The target is a DUF4440 domain-containing protein from Panagrolaimus.

Target sequence: MTFSKEEAEKVKKHFHDETMKYFMAKDVKGLTSLYHPDAVLIHQGKWCAYGTDEISKKNEEIVNMTWDFDIKEVSTEATGDGKFVVHKSEFTGKQDPSKKGWFAQIYMKGEDGKYLIVHDIFSM

Starting nanobody, numbered sequentially along its chain: EVQLVESGGGLVQAGGSLRLFCAASGFTVSSAYMAWLRQAPGKRREWVALIFDDGSTYYADSVKDRFTISRDNAKNTVSLQMNSLKPEDTAIYFCARFNWGGIELWGQGTQVTVSS

In silico complex, binder last:
């Protein structure tokens, strides 16, 4: 049975909703809980955080940022078995359109059937 | 035109209750992500309550179990029931629509003042 596009969009929506909830609440522990223990968070060309301890420190900075961007969802795709779901988006600053970038996230299905972020990269 | 208009603010004694309303036009609240935020004098704006497109809700710890966000799809409104009000709840309350990129649309706000 092939993992459908609709199922992949549901996985992405889960991370969208949880990220928005934790970011709005400035909940670093909640935001970090979305990541796999061996995950990487990458600001392309700037830094890389490996694992939940380093990612948590970066999330402390991230939750205090002003987030004011227009988002264009580019794609959400899955492997046929649904083990990996890849989401890509672009963003543009509402106040300053020259501030633009992209991000991509990979969600991996664990043995318990739940997904975690294993790879999270953004550029700006 | 897309708009949010808050109402229902006022002066209330500590321990009292107040219900805020947010009327939306130009879009349907039942398919949107909606929020209440507040800003006290001299303080940063903080979130209060969220309601997601599927109806699920989330609250700031400071208002949990005292405030309830809900929506009325027939009237295209979002409301905030505020019970057991404290002087610390004094603020301008804003209705908002949000997405990945943050707050998309704000209302003008409505003042809530809680006297001791």
């Amino acid at each position: 049975m092939t993992f459908s596009k609709e199922e992949a969009e549901k996985v992405k929506k889960h991370f969208h909703d949880e990220t928005m909830k934790y970011f709005m609440a400035k909940d670093v522990k909640g935001l970090t809980s979305l990541y796999h223990p061996d995950a990487v968070l990458i600001h392309q060309g700037k830094w890389c955080a490996y694992g939940t301890d380093e990612i948590s420190k970066k999330n402390e900075e991230i939750v205090n940022m002003t987030w004011d961007f227009d988002i264009k969802e580019v794609s959400t795709e899955a492997t046929g078995d649904g083990k990996f779901v890849v989401h890509k988006s672009e963003f543009t600053g509402k106040q300053d359109p020259s501030k633009k970038g992209w991000f991509a996230q990979i969600y991996m299905k664990g043995e318990d059937g739940k997904y975690l972020i294993v790879h999270d990269i953004f550029s700006m | 035109e897309v708009q949010l208009v808050e109402s229902g603010g006022g002066l209330v004694q500590a321990g009292g209750s107040l219900r805020l309303f947010c009327a939306a036009s130009g879009f349907t609240v039942s398919s949107a992500y909606m929020a209440w935020l507040r800003q006290a004098p001299g303080k940063r704006r903080e979130w209060v309550a969220l309601i997601f497109d599927d109806g699920s809700t989330y609250y700031a710890d400071s208002v949990k179990d005292r405030f309830t966000i809900s929506r009325d799809n027939a009237k295209n409104t979002v409301s905030l029931q505020m019970n057991s009000l404290k002087p610390e709840d004094t603020a301008i309350y804003f209705c908002a629509r949000f997405n990945w990129g943050g707050i998309e649309l704000w209302g003008q706000g409505t003042q809530v003042t809680v006297s001791s």

All structures and effects on binding described here are computed predictions, not laboratory measurements.

Step 1. Binder Asp53, in CDR2, forms a salt bridge with target Lys13 but sits near the negatively charged Asp17. What does D53N do?

Result: It ranks worse than the starting design. Asn53 hydrogen-bonds to Lys13, but losing the salt bridge probably outweighs any relief from repulsion.

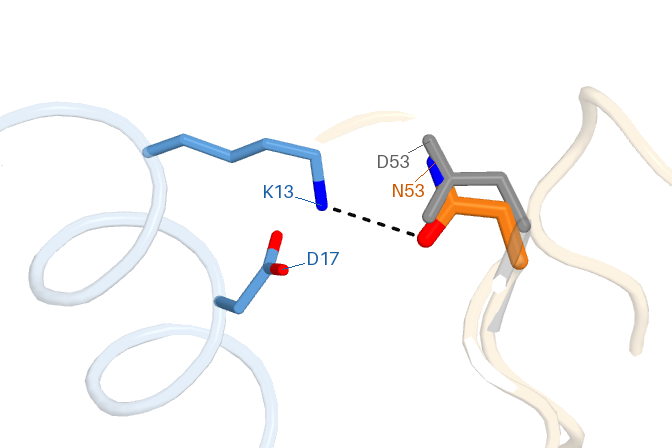
D53N, with the old side chain gray, the new one orange, and target Lys13 and Asp17 blue. The close-ups each come from a single predicted structure, whose polar contacts are dashed; a bond that most other predictions lack is treated as absent in the text.

Step 2. In CDR3, Gly101 hydrogen-bonds backbone to backbone with target Phe69. How does G101S fare?

Result: The substitution is expected to hurt. Ser101 bonds to the Phe69 backbone, but binder Trp100 loses its backbone hydrogen bond to target Trp67. A side chain here may distort the loop.

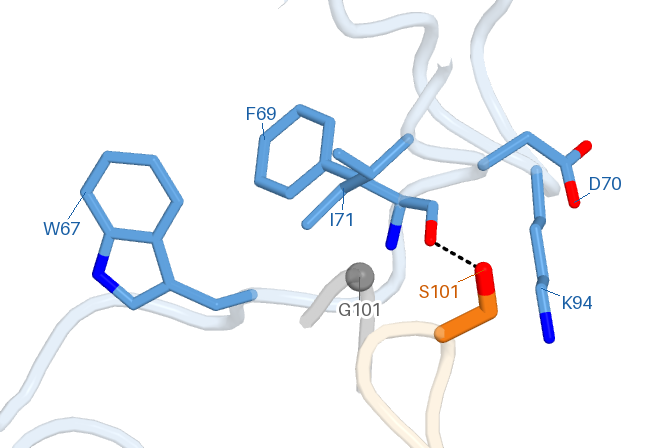
G101S near target Trp67, Phe69 and Ile71.

Step 3. Neighboring Gly102 only grazes target Trp67. What follows from G102Y?

Result: The design ranks far worse. It cannot be placed reliably on the target, so contacts offer no explanation, though the loop may need glycine's small size or flexibility.

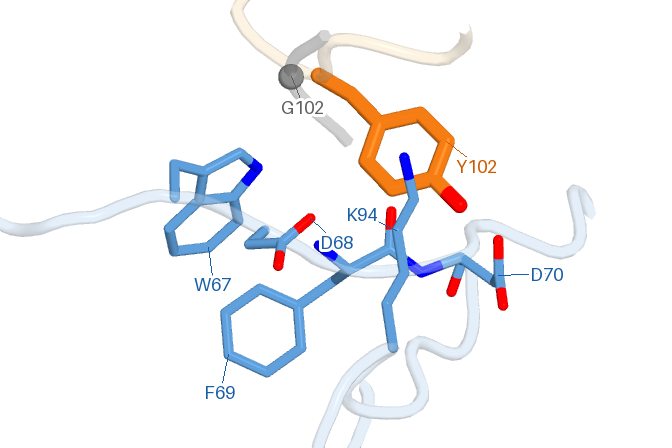
G102Y overlaid on the earlier pose, near target Trp67, Asp68 and Lys94.

Step 4. CDR3's Trp100 rests against target His16, Ile71 and Glu73, hydrogen-bonding to Glu73 and, through its backbone, to Trp67. What does W100S do?

Result: It is predicted to be neutral and is not kept. Ser100 contacts target His16 and Met20, bonding to His16 and still to Trp67, while binder Gly101 gains a backbone bond with target Asp68. These gains may offset the lost ring.

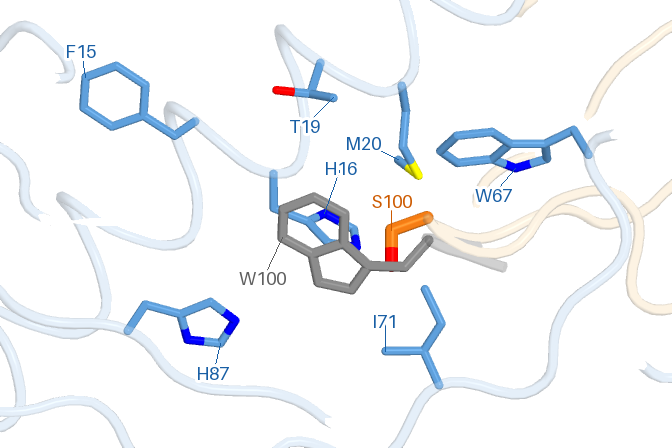
W100S near target His16, Met20, Trp67 and Ile71.

Step 5. Tyr33, in CDR1, hydrogen-bonds to target Lys13 and Asp17 and lies against His16, Asp17 and Met20. How does Y33D compare?

Result: This is a poorer predicted binder. The pose shifts and Asp33 finds no stable partner, perhaps because target Asp17 repels the added charge.

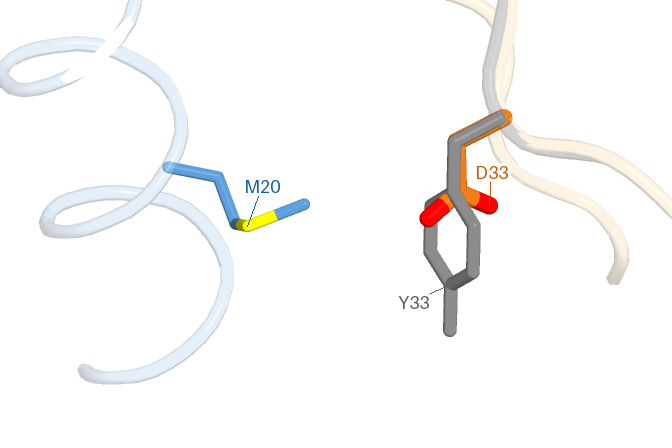
Y33D near target Met20, with the old binder overlaid on the new pose.

Step 6. Binder Gly101 pairs with the backbone of target Phe69. What happens when G101A adds a methyl group?

Result: It ranks worse. Ala101 touches target Ile71, but the Phe69 pairing disappears, as does binder Trp100's bond to target Trp67. As with serine, the loop seems to prefer glycine's geometry.

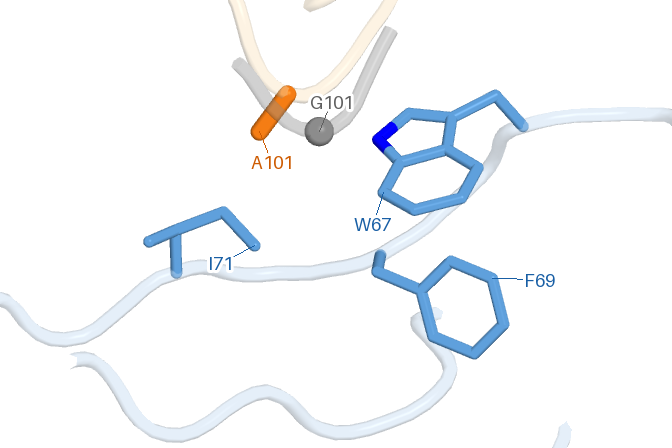
G101A beside target Trp67, Phe69 and Ile71.

Step 7. Asn99, in CDR3, makes only glancing contact with target His16 and Met20. What is the effect of N99R?

Result: The ranking is essentially unchanged, so the starting design remains the current lead. Arg99 merely brushes Met20, and its charge finds no target partner.

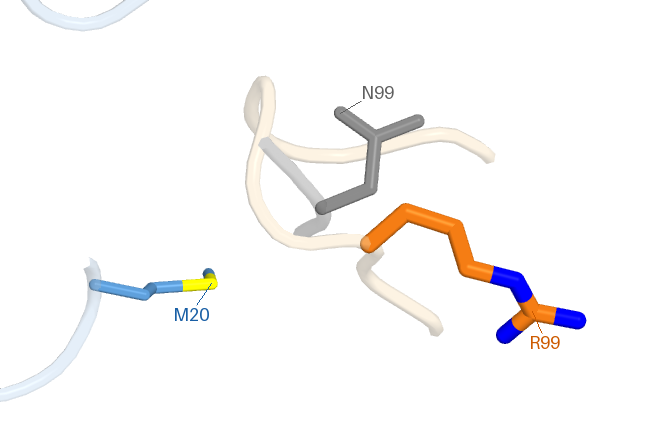
N99R beside target Met20.

Step 8. CDR2's Phe52 lies against target Asp17. What happens when F52K places a positive charge there?

Result: It is predicted to be strongly deleterious. No dependable pose emerges to explain why, but the ring's packing may matter more than a possible salt bridge.

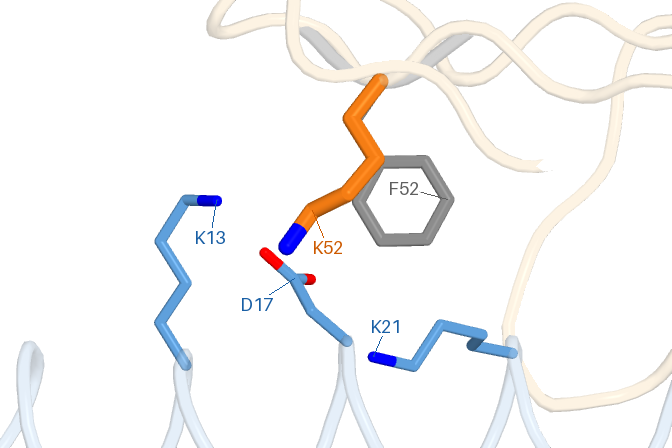
F52K overlaid on the earlier pose, near target Lys13, Asp17 and Lys21.

Step 9. Binder Asn99 scarcely reaches target His16 and Met20. How does N99A fare?

Result: It ranks better and becomes the current lead. Ala99 hardly touches Met20, but binder Leu50 now meets target Lys21 and binder Gly101 pairs with the backbone of target Asp68. Binder Trp47 loses its packing against target Met24. The benefit looks indirect, perhaps from a small residue letting CDR3 settle.

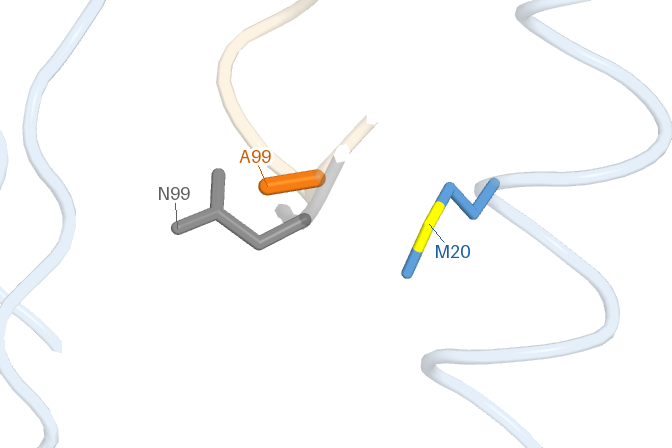
N99A beside target Met20.

Step 10. Leu50, in CDR2, contacts target Lys21 and Met24. What does shortening it with L50V do?

Result: The substitution is expected to hurt. Val50 retains only Met24, while binder Trp47 loses target Ala25 and binder Gly101 loses target Asp68. Leucine's reach apparently matters more than a new hydrogen bond from binder Ser56 to Lys21.

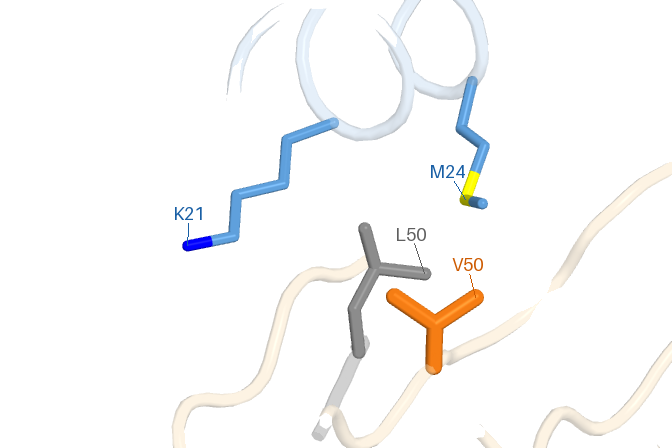
L50V beside target Lys21 and Met24.

Step 11. Binder Gly101 now pairs with the backbones of target Asp68 and Phe69. What does G101S do in this setting?

Result: It ranks far worse. Ser101 abandons that pairing, instead touching target Ile71 and bonding through its backbone to Lys94, and several packing contacts elsewhere vanish. The more closely paired loop may have more to lose.

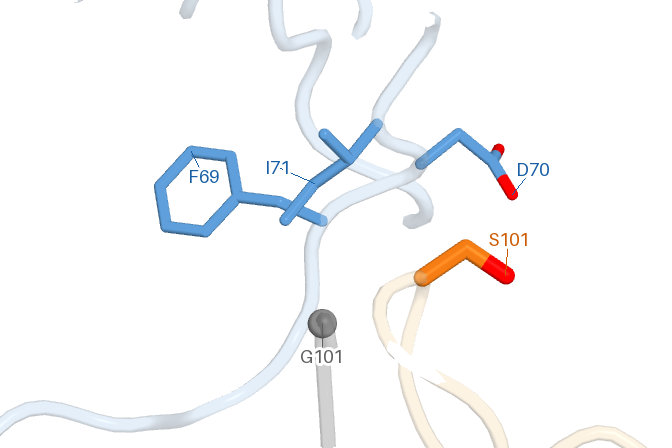
G101S near target Phe69, Asp70 and Ile71.

Step 12. In the current lead, Trp100 nestles among target His16, Thr19, Met20, Ile71 and Phe103. How does W100Y compare?

Result: It ranks about the same and is not carried forward. Tyr100 touches the same residues, suggesting that either ring serves this largely nonpolar pocket.

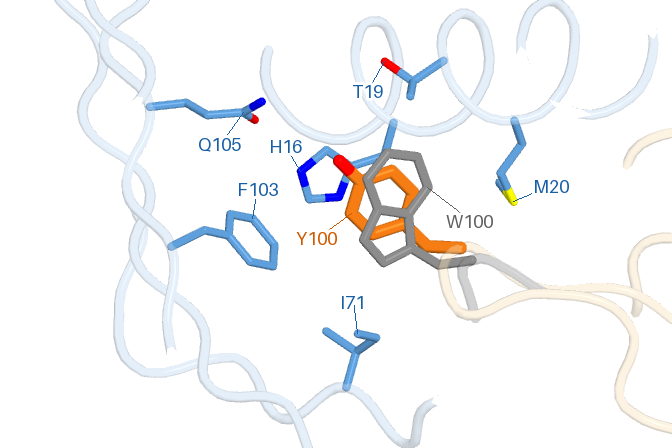
W100Y among target His16, Thr19, Met20, Ile71 and Phe103.

Step 13. Binder Trp100 occupies that same pocket, between the target helix and Ile71. What does the nonaromatic substitution W100L do?

Result: This better predicted binder becomes the current lead, retaining N99A. Leu100 contacts target His16, Thr19, Met20, Phe23 and Ile71, and binder Trp47 regains target Met24. A compact, branched hydrophobe may fit more comfortably than a ring.

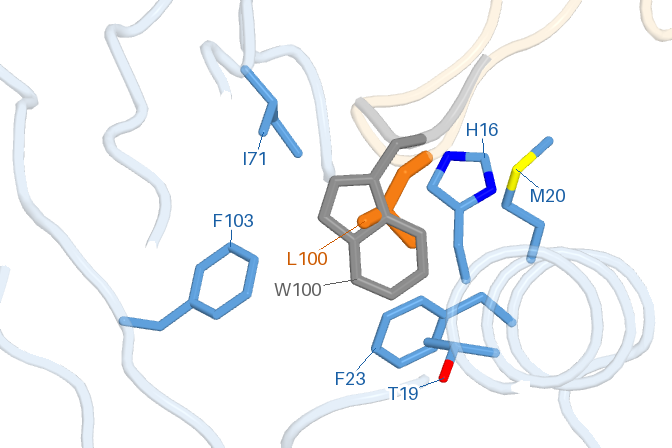
W100L among target His16, Met20, Phe23 and Ile71.

Step 14. Binder Tyr33 still hydrogen-bonds to target Lys13 and Asp17 and leans on His16, Asp17 and Met20. What follows from Y33N?

Result: It is predicted to be beneficial and joins N99A/W100L in the current lead. Asn33 only skims Met20, but binder Asp54 gains a salt bridge to Lys13, and binder Leu50 and Phe52 reach target Lys21 and Met20, respectively. Binder Leu100 loses target Phe23. Removing bulk without adding aspartate's charge probably lets CDR2 close in.

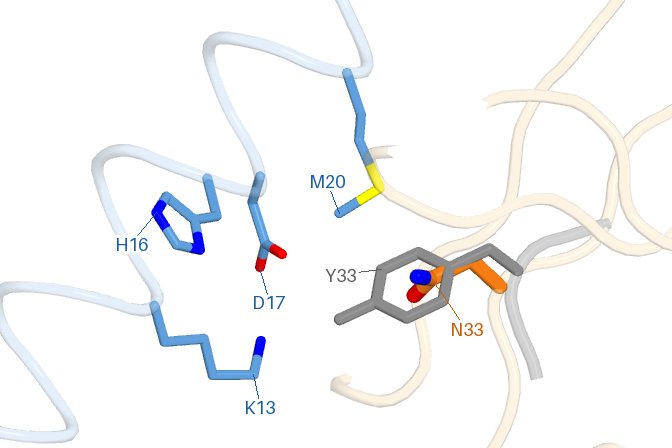
Y33N near target Lys13, His16, Asp17 and Met20.

Step 15. Binder Leu100 now sits against target His16, Thr19, Met20, Ile71 and Phe103. What is the effect of L100Q?

Result: The design is a far poorer predicted binder. Gln100 makes backbone hydrogen bonds to target His16 and Trp67 but loses Thr19, Met20 and Phe103, and binder Asp54's salt bridge breaks. Serine was tolerated in the starting design, so the reliance on nonpolar packing here may have developed with the intervening substitutions.

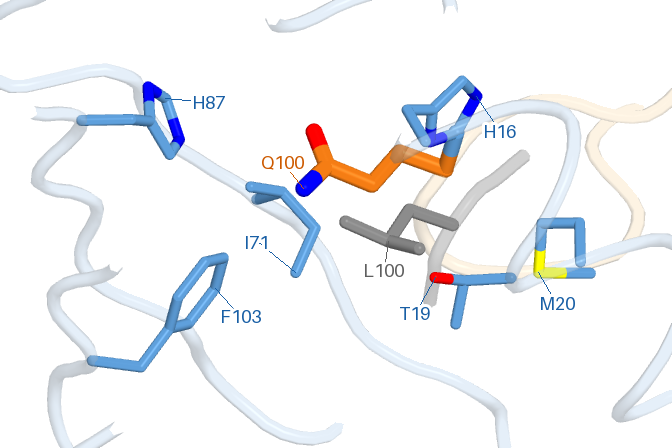
L100Q among target His16, Thr19, Met20, Ile71 and Phe103.

Step 16. CDR1's Asn33 has only faint contact with target Met20. How does N33W fare?

Result: It ranks far worse, and its placement is too uncertain to interpret. Tryptophan may crowd a position where asparagine already outranks tyrosine.

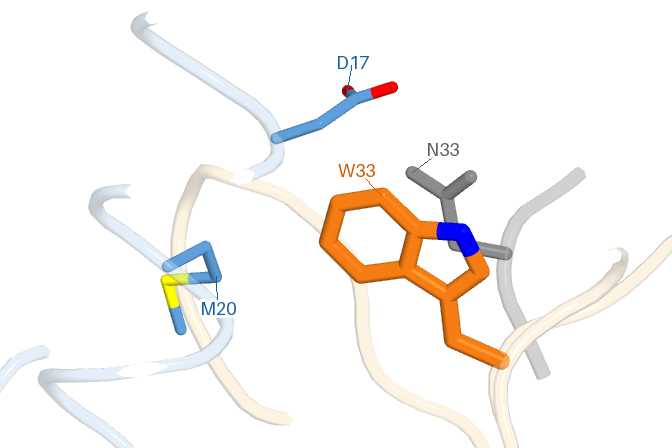
N33W overlaid on the earlier pose, near target Asp17 and Met20.

Step 17. Tyr58, in CDR2, rests on target Lys21. What happens when Y58F removes its hydroxyl?

Result: The change is predicted to be deleterious. Phe58 keeps Lys21 and adds target Ala25, but the CDR2 contacts gained with Y33N disappear. Those losses probably outweigh new hydrogen bonds elsewhere, although the hydroxyl's own role is unclear.

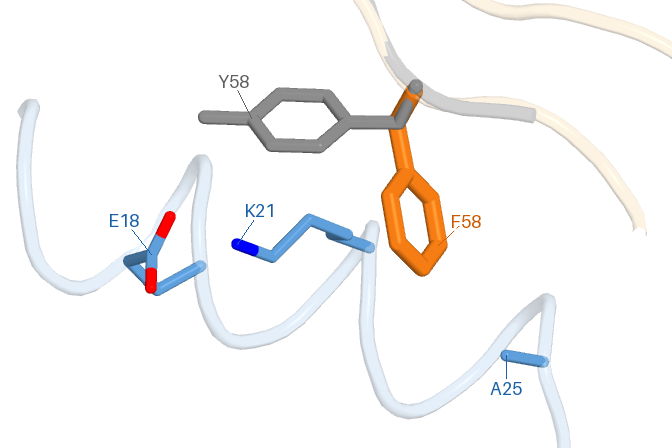
Y58F near target Glu18, Lys21 and Ala25.

Step 18. Glu104, in CDR3, just brushes target Lys94. What does E104D do?

Result: It ranks worse. Asp104 remains at the edge of Lys94, while binder Phe52 loses target Met20 and binder Leu100 gains a backbone bond to target Trp67. The local contacts do not explain the decline.

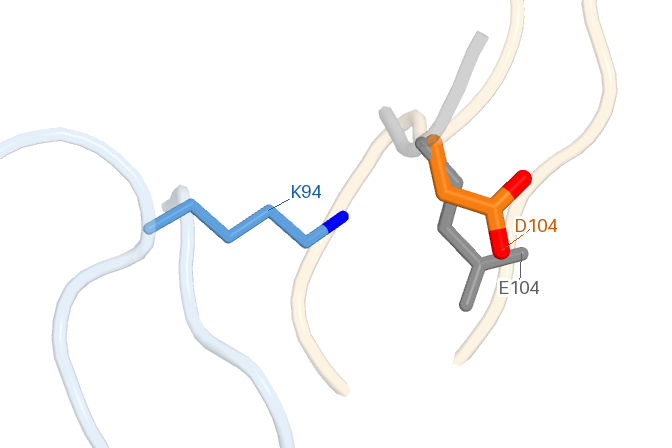
E104D beside target Lys94.

The best design overall is Y33N/N99A/W100L, which ranks far better than the start and has a confidently predicted interface.

Its sequence: EVQLVESGGGLVQAGGSLRLFCAASGFTVSSANMAWLRQAPGKRREWVALIFDDGSTYYADSVKDRFTISRDNAKNTVSLQMNSLKPEDTAIYFCARFALGGIELWGQGTQVTVSS

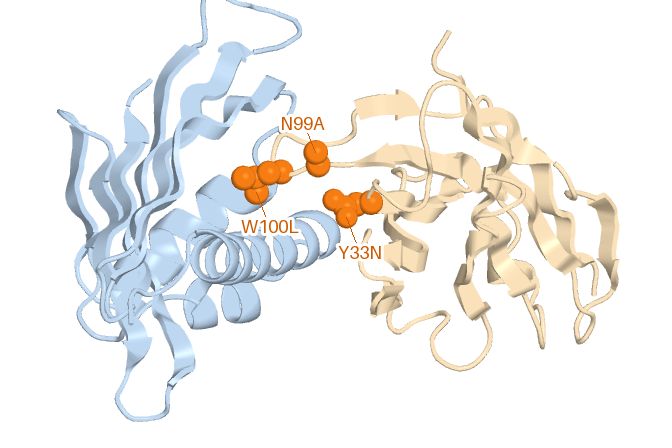
The whole complex, with the target pale blue, the binder pale orange and the Y33N/N99A/W100L side chains as orange spheres.

The predictions favor a binder that covers the target helix from Lys13 to Ala25 with nonpolar and aromatic side chains. Binder Trp47, Leu50, Phe52, Tyr58 and Phe98 supply that surface around target Met20, Lys21 and Met24. Acidic residues at binder positions 53 and 54 pair with target Lys13, despite the nearby Asp17.

In CDR3, they favor leucine at 100 for the pocket lined by target His16, Thr19, Met20, Ile71 and Phe103, and glycine at 101 for backbone pairing with target Asp68 and Phe69. Small, uncharged Asn33 and Ala99 on the binder appear to help by letting other residues make contact.

The changes predicted to hurt, and so to avoid, are a side chain at 101, tyrosine at 102, glutamine at 100, lysine at 52, aspartate or tryptophan at 33, loss of the charge at 53, and trimming Leu50, Tyr58 or Glu104.